# Side chains at the interface with exodeoxyribonuclease 7 small subunit

The target is exodeoxyribonuclease 7 small subunit.

Target sequence: MEEGMTYEKAYNELEQITKEIENEIITVDVLADKVKRASELVEFCREKLRSAELEINKIISNRDPQISAQ

Starting minibinder sequence: SLREIADRFKNGEIKDEDDLVKEVIDDAIRNAKEPESEVDKMVFKTVEFVVRWLFRQAPSLSDSDFDLTVDFIALKLQ

Here is the predicted structure of the unmutated complex.
């Protein structure tokens, strides 16, 4: 379903869909399709960001343990 | 909540497009569970344009199509 998808491609597609909603005369059925796709792209991007944040936090904790000491 | 804002719009309590957008975006920001990311900013922009579409189409939409669109916003973008 999301073969070869990257964060950058997903974000660019989301941006394009948003421009289409802003600029095009669309019916409710077409809007529903666009919102469904936008939601899938948002979920993908959020998962990628969450994974990257976890990796960054591991790096920071290893280099500067005082940051992780709460 | 979005449902409450939609009800106020249908009741005529919100008559201006920019006011409707502002109410929806302010509600979405207050209910956000995560820090604002670039993706979250794009979500808010998407929500804005869906709300503007809904405002412009509301006179020609059936009540069921209006409610479906609001439910889509609530479930899919927030």
């Amino acid at each position: 379903m999301e073969e070869g998808m990257t964060y950058e491609k997903a974000y660019n597609e989301l941006e394009q869909i948003t421009k289409e909603i802003e600029n095009e005369i669309i019916t409710v059925d077409v809007l529903a399709d666009k919102v469904k796709r936008a939601s899938e792209l948002v979920e993908f991007c959020r998962e990628k960001l969450r994974s990257a944040e976890l990796e960054i936090n591991k790096i920071i904790s290893n280099r500067d343990p005082q940051i992780s000491a709460q | 909540s979005l449902r409450e804002i939609a009800d106020r719009f249908k009741n005529g309590e919100i008559k201006d497009e920019d006011d409707l957008v502002k109410e929806v975006i302010d509600d979405a920001i207050r209910n956000a569970k995560e820090p604002e990311s670039e993706v979250d900013k794009m979500v808010f922009k998407t929500v804005e344009f869906v709300v503007r579409w809904l405002f412009r189409q509301a006179p020609s939409l059936s009540d069921s199509d209006f409610d479906l669109t609001v439910d889509f916003i609530a479930l899919k973008l927030q």

All structures and binding changes here are computed, not measured, and reflect how a prediction rates each variant's interface.

## Binder helices 3 and 4

What does L to I at position 77, in binder helix 4, do to the starting design? The variant ranks lower. L77 rests against the target's V35, which isoleucine only grazes. Both side chains are hydrophobic, but isoleucine branches closer to the backbone and may fit this spot less well.

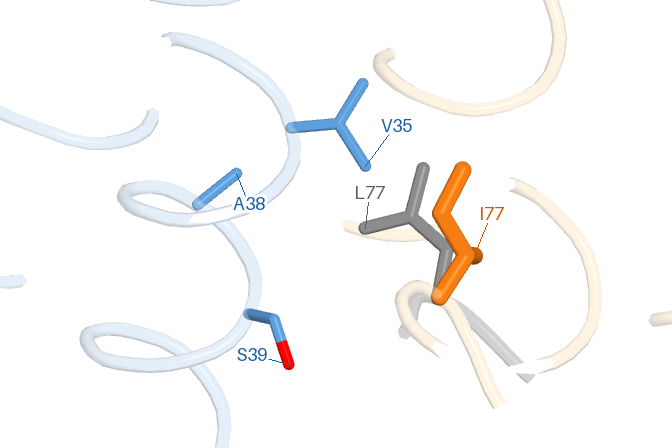
L to I at position 77 near target V35, A38 and S39, with the old side chain gray, the new one orange and target residues blue. Each close-up shows one of several predicted models, with close polar atoms joined by dashes; some don't hold up in repeat predictions, and the text doesn't count them.

How does W to L at position 53, in binder helix 3, fare? It is expected to hurt badly. W53 hydrogen bonds to the backbone of target I26 and lies against I26, V28 and L31. With leucine, the binder has no reliable predicted placement, plausibly because it loses both the broad ring and its hydrogen bond donor.

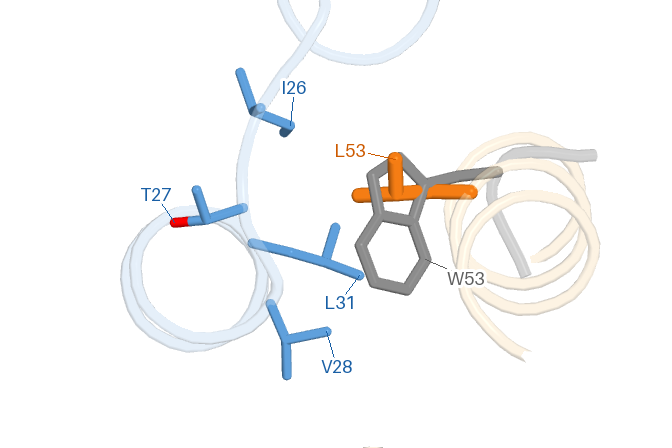
W to L at position 53, with target I26, T27, V28 and L31.

What follows from K to M at position 45, also in helix 3? The design ranks far lower. K45 contacts target T18, while the methionine variant cannot be docked with confidence. Methionine keeps a long, flexible chain, so lysine's charge may matter, though the T18 contact does not show why.

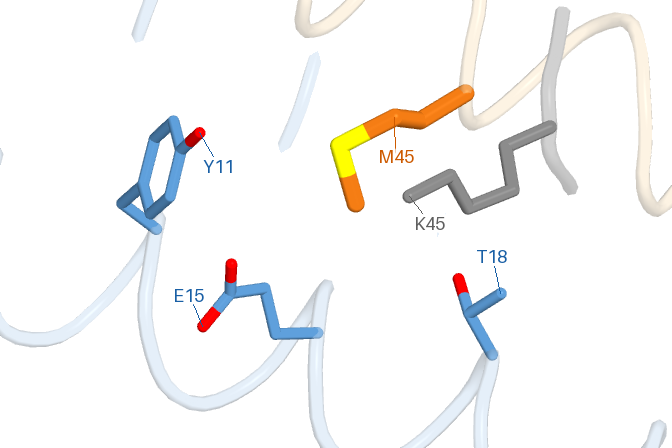
K to M at position 45, with target Y11, E15 and T18.

## Along the target from V28 to K36

Where does D to E at position 65, in binder helix 4, rank? It ranks higher and becomes the running best. D65 only brushes target V28, and E65 makes no consistent contact with the target. The mutation keeps the negative charge and lengthens the side chain by a carbon, but the contacts do not explain the gain.

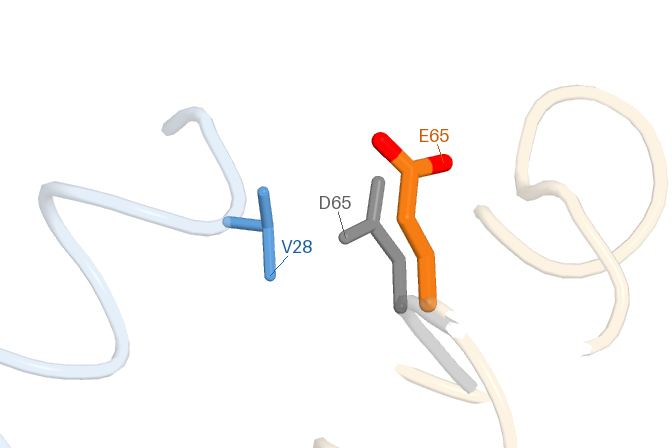
D to E at position 65, with target V28.

With E65 carried forward, what is the effect of F to I at position 72 in helix 4? It is expected to hurt. F72 covers target A32, V35 and K36, whereas isoleucine no longer reaches K36. Elsewhere, binder E65 settles against target V28, and binder V39 loses target V42. Isoleucine's shape may suit this surface less well than the ring does.

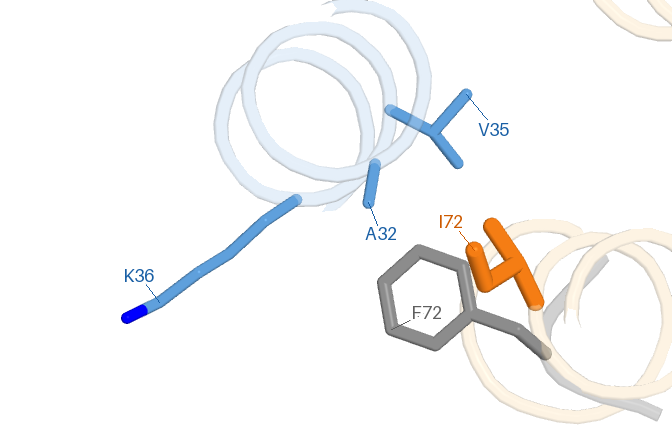
F to I at position 72, with target A32, V35 and K36.

## The first turns of binder helix 3

What happens with E to W at position 38? This variant falls far below the running best. Binder E38 makes only glancing contact with target Y11. A tryptophan could in principle stack on that tyrosine, but the prediction yields no dependable complex.

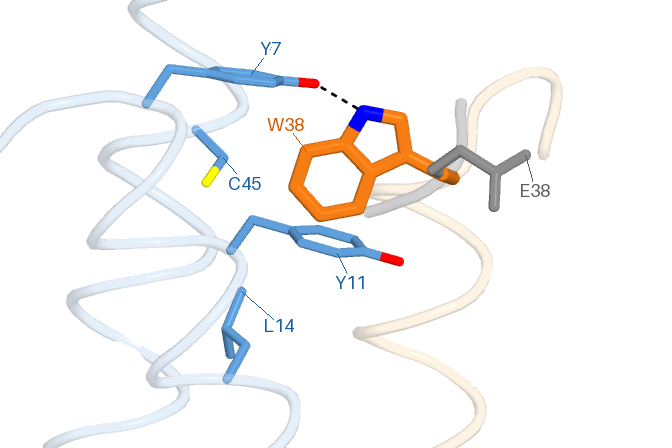
E to W at position 38, with target Y7, Y11, L14 and C45.

How does K to S at position 45 compare with the running best? It ranks far lower. Lysine's contact with target T18 gives way to an uncertain binding arrangement. Serine is polar but short, and methionine is long but uncharged, so the position may need length and charge together.

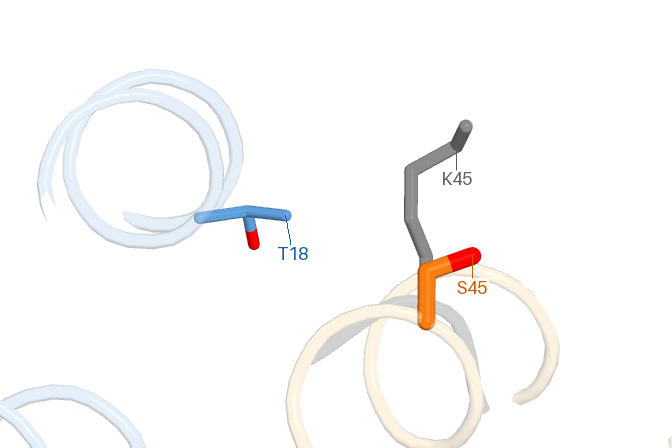
K to S at position 45, with target T18.

What does V to W at position 39 do? It is expected to hurt greatly. Binder V39 nestles against target V42 and C45, and with tryptophan the binder's placement becomes unreliable. A space that suits a small hydrophobic side chain probably cannot take the double ring.

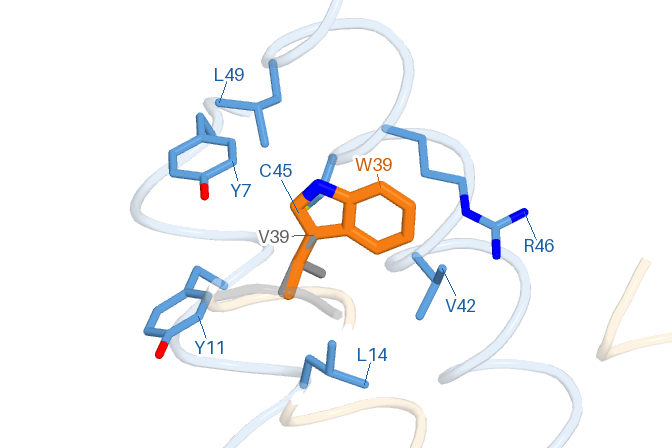
V to W at position 39, with target residues including Y7, V42, C45 and R46.

And E to Y at position 38? The variant ranks far lower. Where glutamate skims target Y11, tyrosine gives no trustworthy contacts to compare. Both aromatic replacements fare poorly, suggesting that either their bulk or the loss of negative charge is unwelcome.

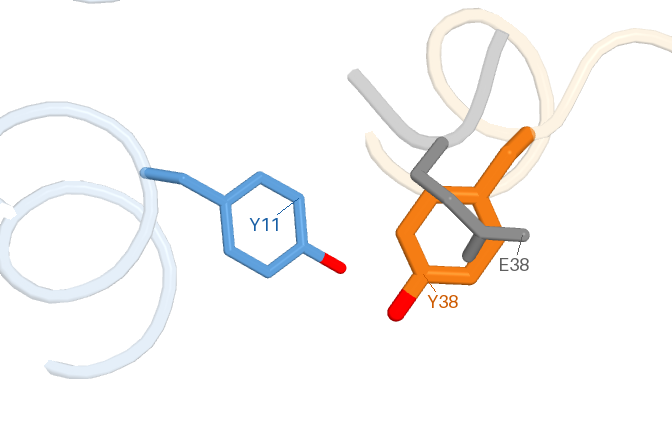
E to Y at position 38 near target Y11, with the variant laid onto the earlier design's pose.

Where does V to E at position 43 land? It lands far below the running best. Binder V43 meets target V42, valine against valine, and the glutamate variant has no convincing predicted complex. A likely reason is the cost of pulling a charged group out of water into a nonpolar contact.

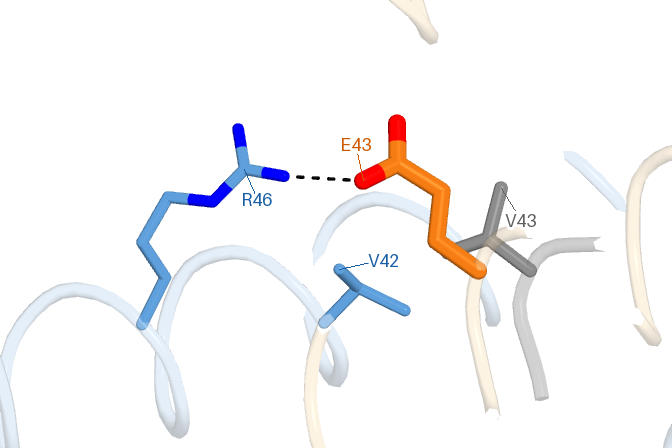
V to E at position 43, with target V42 and R46.

## Binder helix 4 and the loop before helix 3

How does F to H at position 72 fare? It is expected to hurt severely. Phenylalanine lies across target A32, V35 and K36, but histidine leaves the docking in doubt. Its ring is smaller and more polar, which probably suits the alanine and valine poorly.

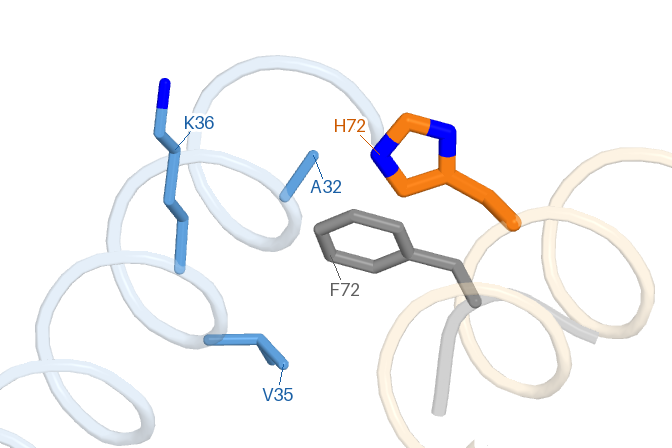
F to H at position 72, with target A32, V35 and K36.

What comes of T to E at position 69, in helix 4? The design ranks far lower. T69 lightly touches target V28 and L31, and no reliable arrangement emerges with glutamate. Even a marginal position may be unable to hold a longer, charged side chain beside such hydrophobic neighbours.

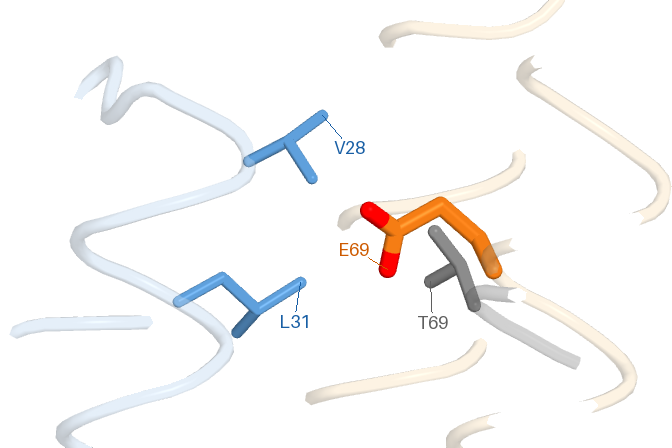
T to E at position 69, with target V28 and L31.

What about S to I at position 37, in the loop? It ranks far below the running best. S37 sits just within reach of target L49, and the isoleucine variant cannot be placed with confidence. So faint a contact explains little. Serine often caps the start of a helix, so the cost could lie in the binder's own fold.

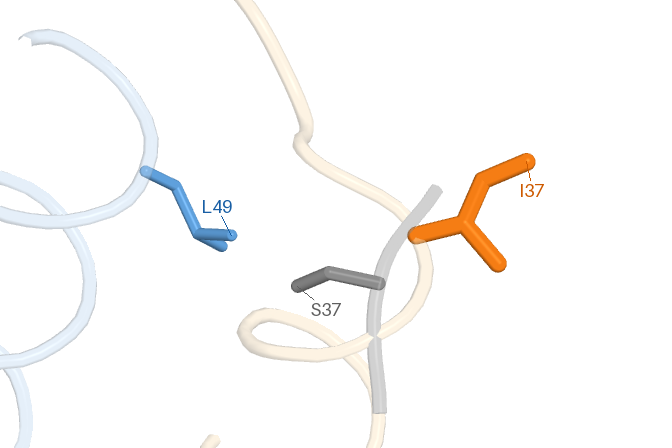
S to I at position 37, with target L49.

What does F to L at position 72 do? It is expected to help, and joins E65 in the running best. Leucine keeps target A32 and V35 but gives up K36. Binder E65 gains contact with target V28, binder V39 loses target V42, and binder E34 comes near the like-charged target E53.

Isoleucine makes nearly the same contacts yet ranks lower, so losing K36 cannot alone decide the outcome. The difference may come from leucine's shape or its greater preference for helices.

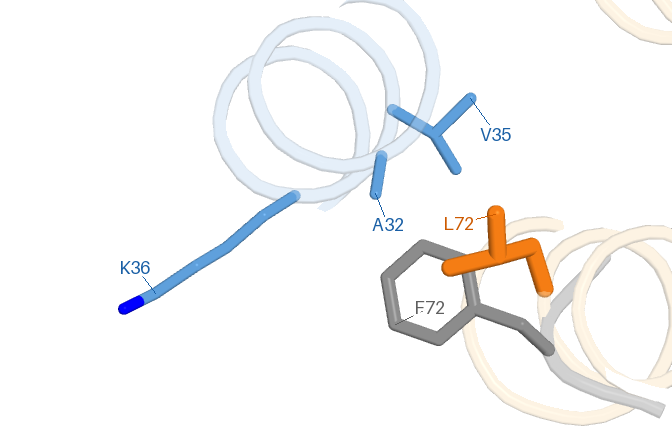
F to L at position 72, with target A32, V35 and K36.

## Around target V35

How does V to M at position 50, in binder helix 3, compare? It ranks far lower. V50 fits against target I21 and L31, while methionine keeps I21 and trades L31 for V35. Binder L68 picks up target V28, and binder E38 loses target Y11. Binder K76 shifts onto target A38, giving up its packing and backbone hydrogen bond with S39. Such scattered changes suggest that the longer side chain alters how the whole binder sits.

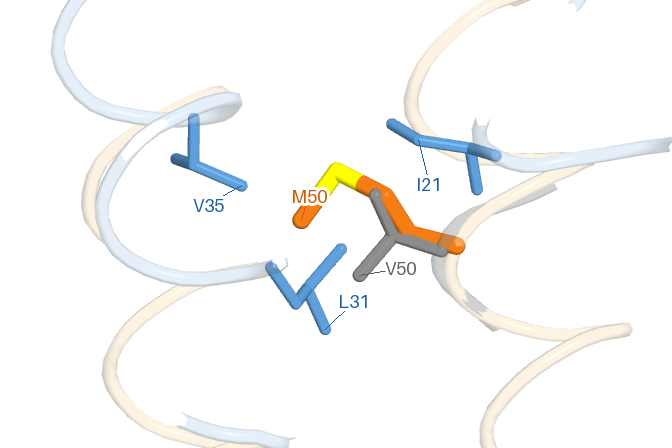
V to M at position 50, with target I21, L31 and V35.

What follows from K to L at position 76, in binder helix 4? The variant ranks higher, so the running best now carries E65, L72 and L76. K76 touches target V35 and S39, with a backbone hydrogen bond to S39, whereas leucine keeps only V35.

Binder V39, M42 and L72 gain contact with target V42, T18 and L31, respectively. Binder E34 moves away from target E53, and binder L77 loses target V35. A nonpolar side chain beside V35 may seat the binder well enough to outweigh the lost hydrogen bond.

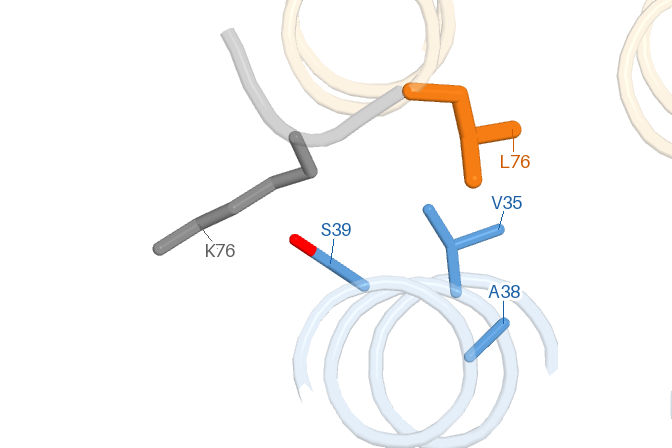
K to L at position 76, with target V35, A38 and S39.

## Along the target from Y11 to T18

Where does M to F at position 42, in binder helix 3, rank? It ranks far below the running best. M42 stretches across target Y11, L14, E15 and T18, and phenylalanine keeps all but T18. A rigid ring may follow this surface less closely than flexible methionine.

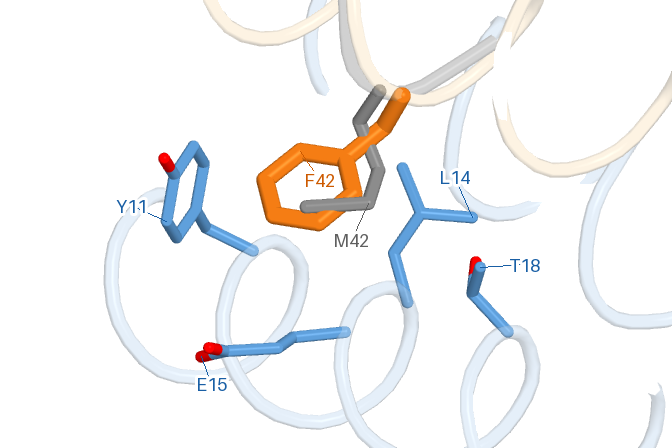
M to F at position 42, with target Y11, L14, E15 and T18.

And M to W at position 42? It is expected to hurt, though less than phenylalanine. Tryptophan retains methionine's partners, including target T18, and adds a hydrogen bond to target Y11, while binder L75 gains target K36. These contacts may partly offset an awkward fit of the ring, but added contacts do not guarantee a higher rank.

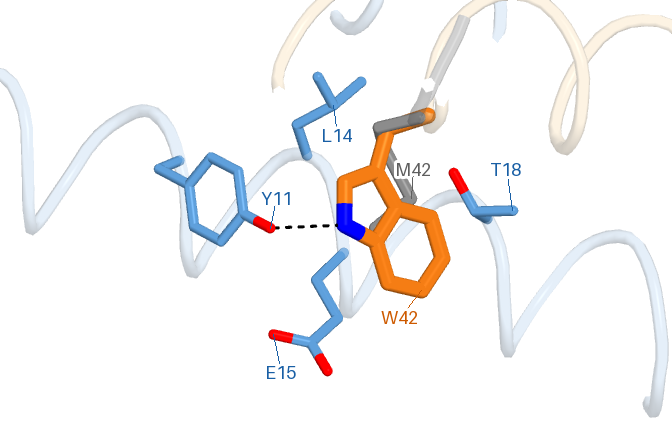
M to W at position 42, with target Y11, L14, E15 and T18.

## The whole interface

The best design overall combines D to E at position 65, F to L at position 72 and K to L at position 76, all in helix 4. It ranks far higher than the start, and its interface is predicted with confidence.

Its sequence: SLREIADRFKNGEIKDEDDLVKEVIDDAIRNAKEPESEVDKMVFKTVEFVVRWLFRQAPSLSDSEFDLTVDLIALLLQ

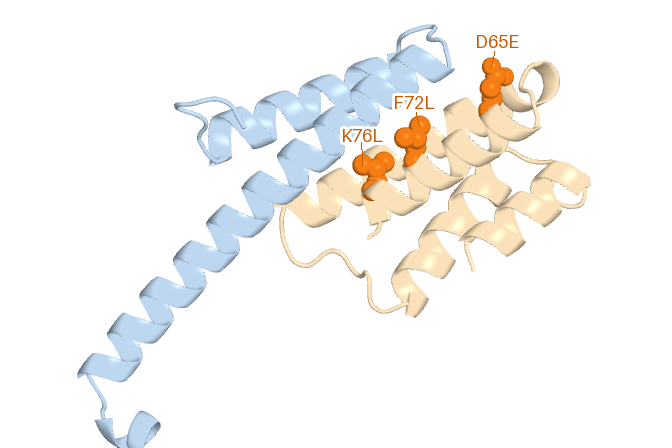
The whole final complex, with the target pale blue, the binder pale orange and side chains that differ from the start as orange spheres.

The predictions favor a largely hydrophobic face on binder helix 3, with closely matched side chain sizes. Small valines suit positions 39 and 43, against target V42, and position 50, against target I21 and L31. Flexible methionine suits position 42, and tryptophan at 53 supplies both packing and a hydrogen bond to the backbone of target I26. Along the edge, the binder's S37, E38 and K45 outrank every replacement tried. Binder D40 forms a salt bridge with target R46, binder T46 hydrogen bonds to target T18, and binder F49 covers target T18, I21 and E22, though no variant tests these positions.

On helix 4, the predictions favor leucines at 72 and 76 facing target V35, leucine over isoleucine at 77, and glutamate over aspartate at 65. They disfavor aromatic rings at binder positions 38, 39 and 42, methionine at 50, isoleucine or histidine at 72, and negative charge at 43 or 69, where the target presents nonpolar side chains.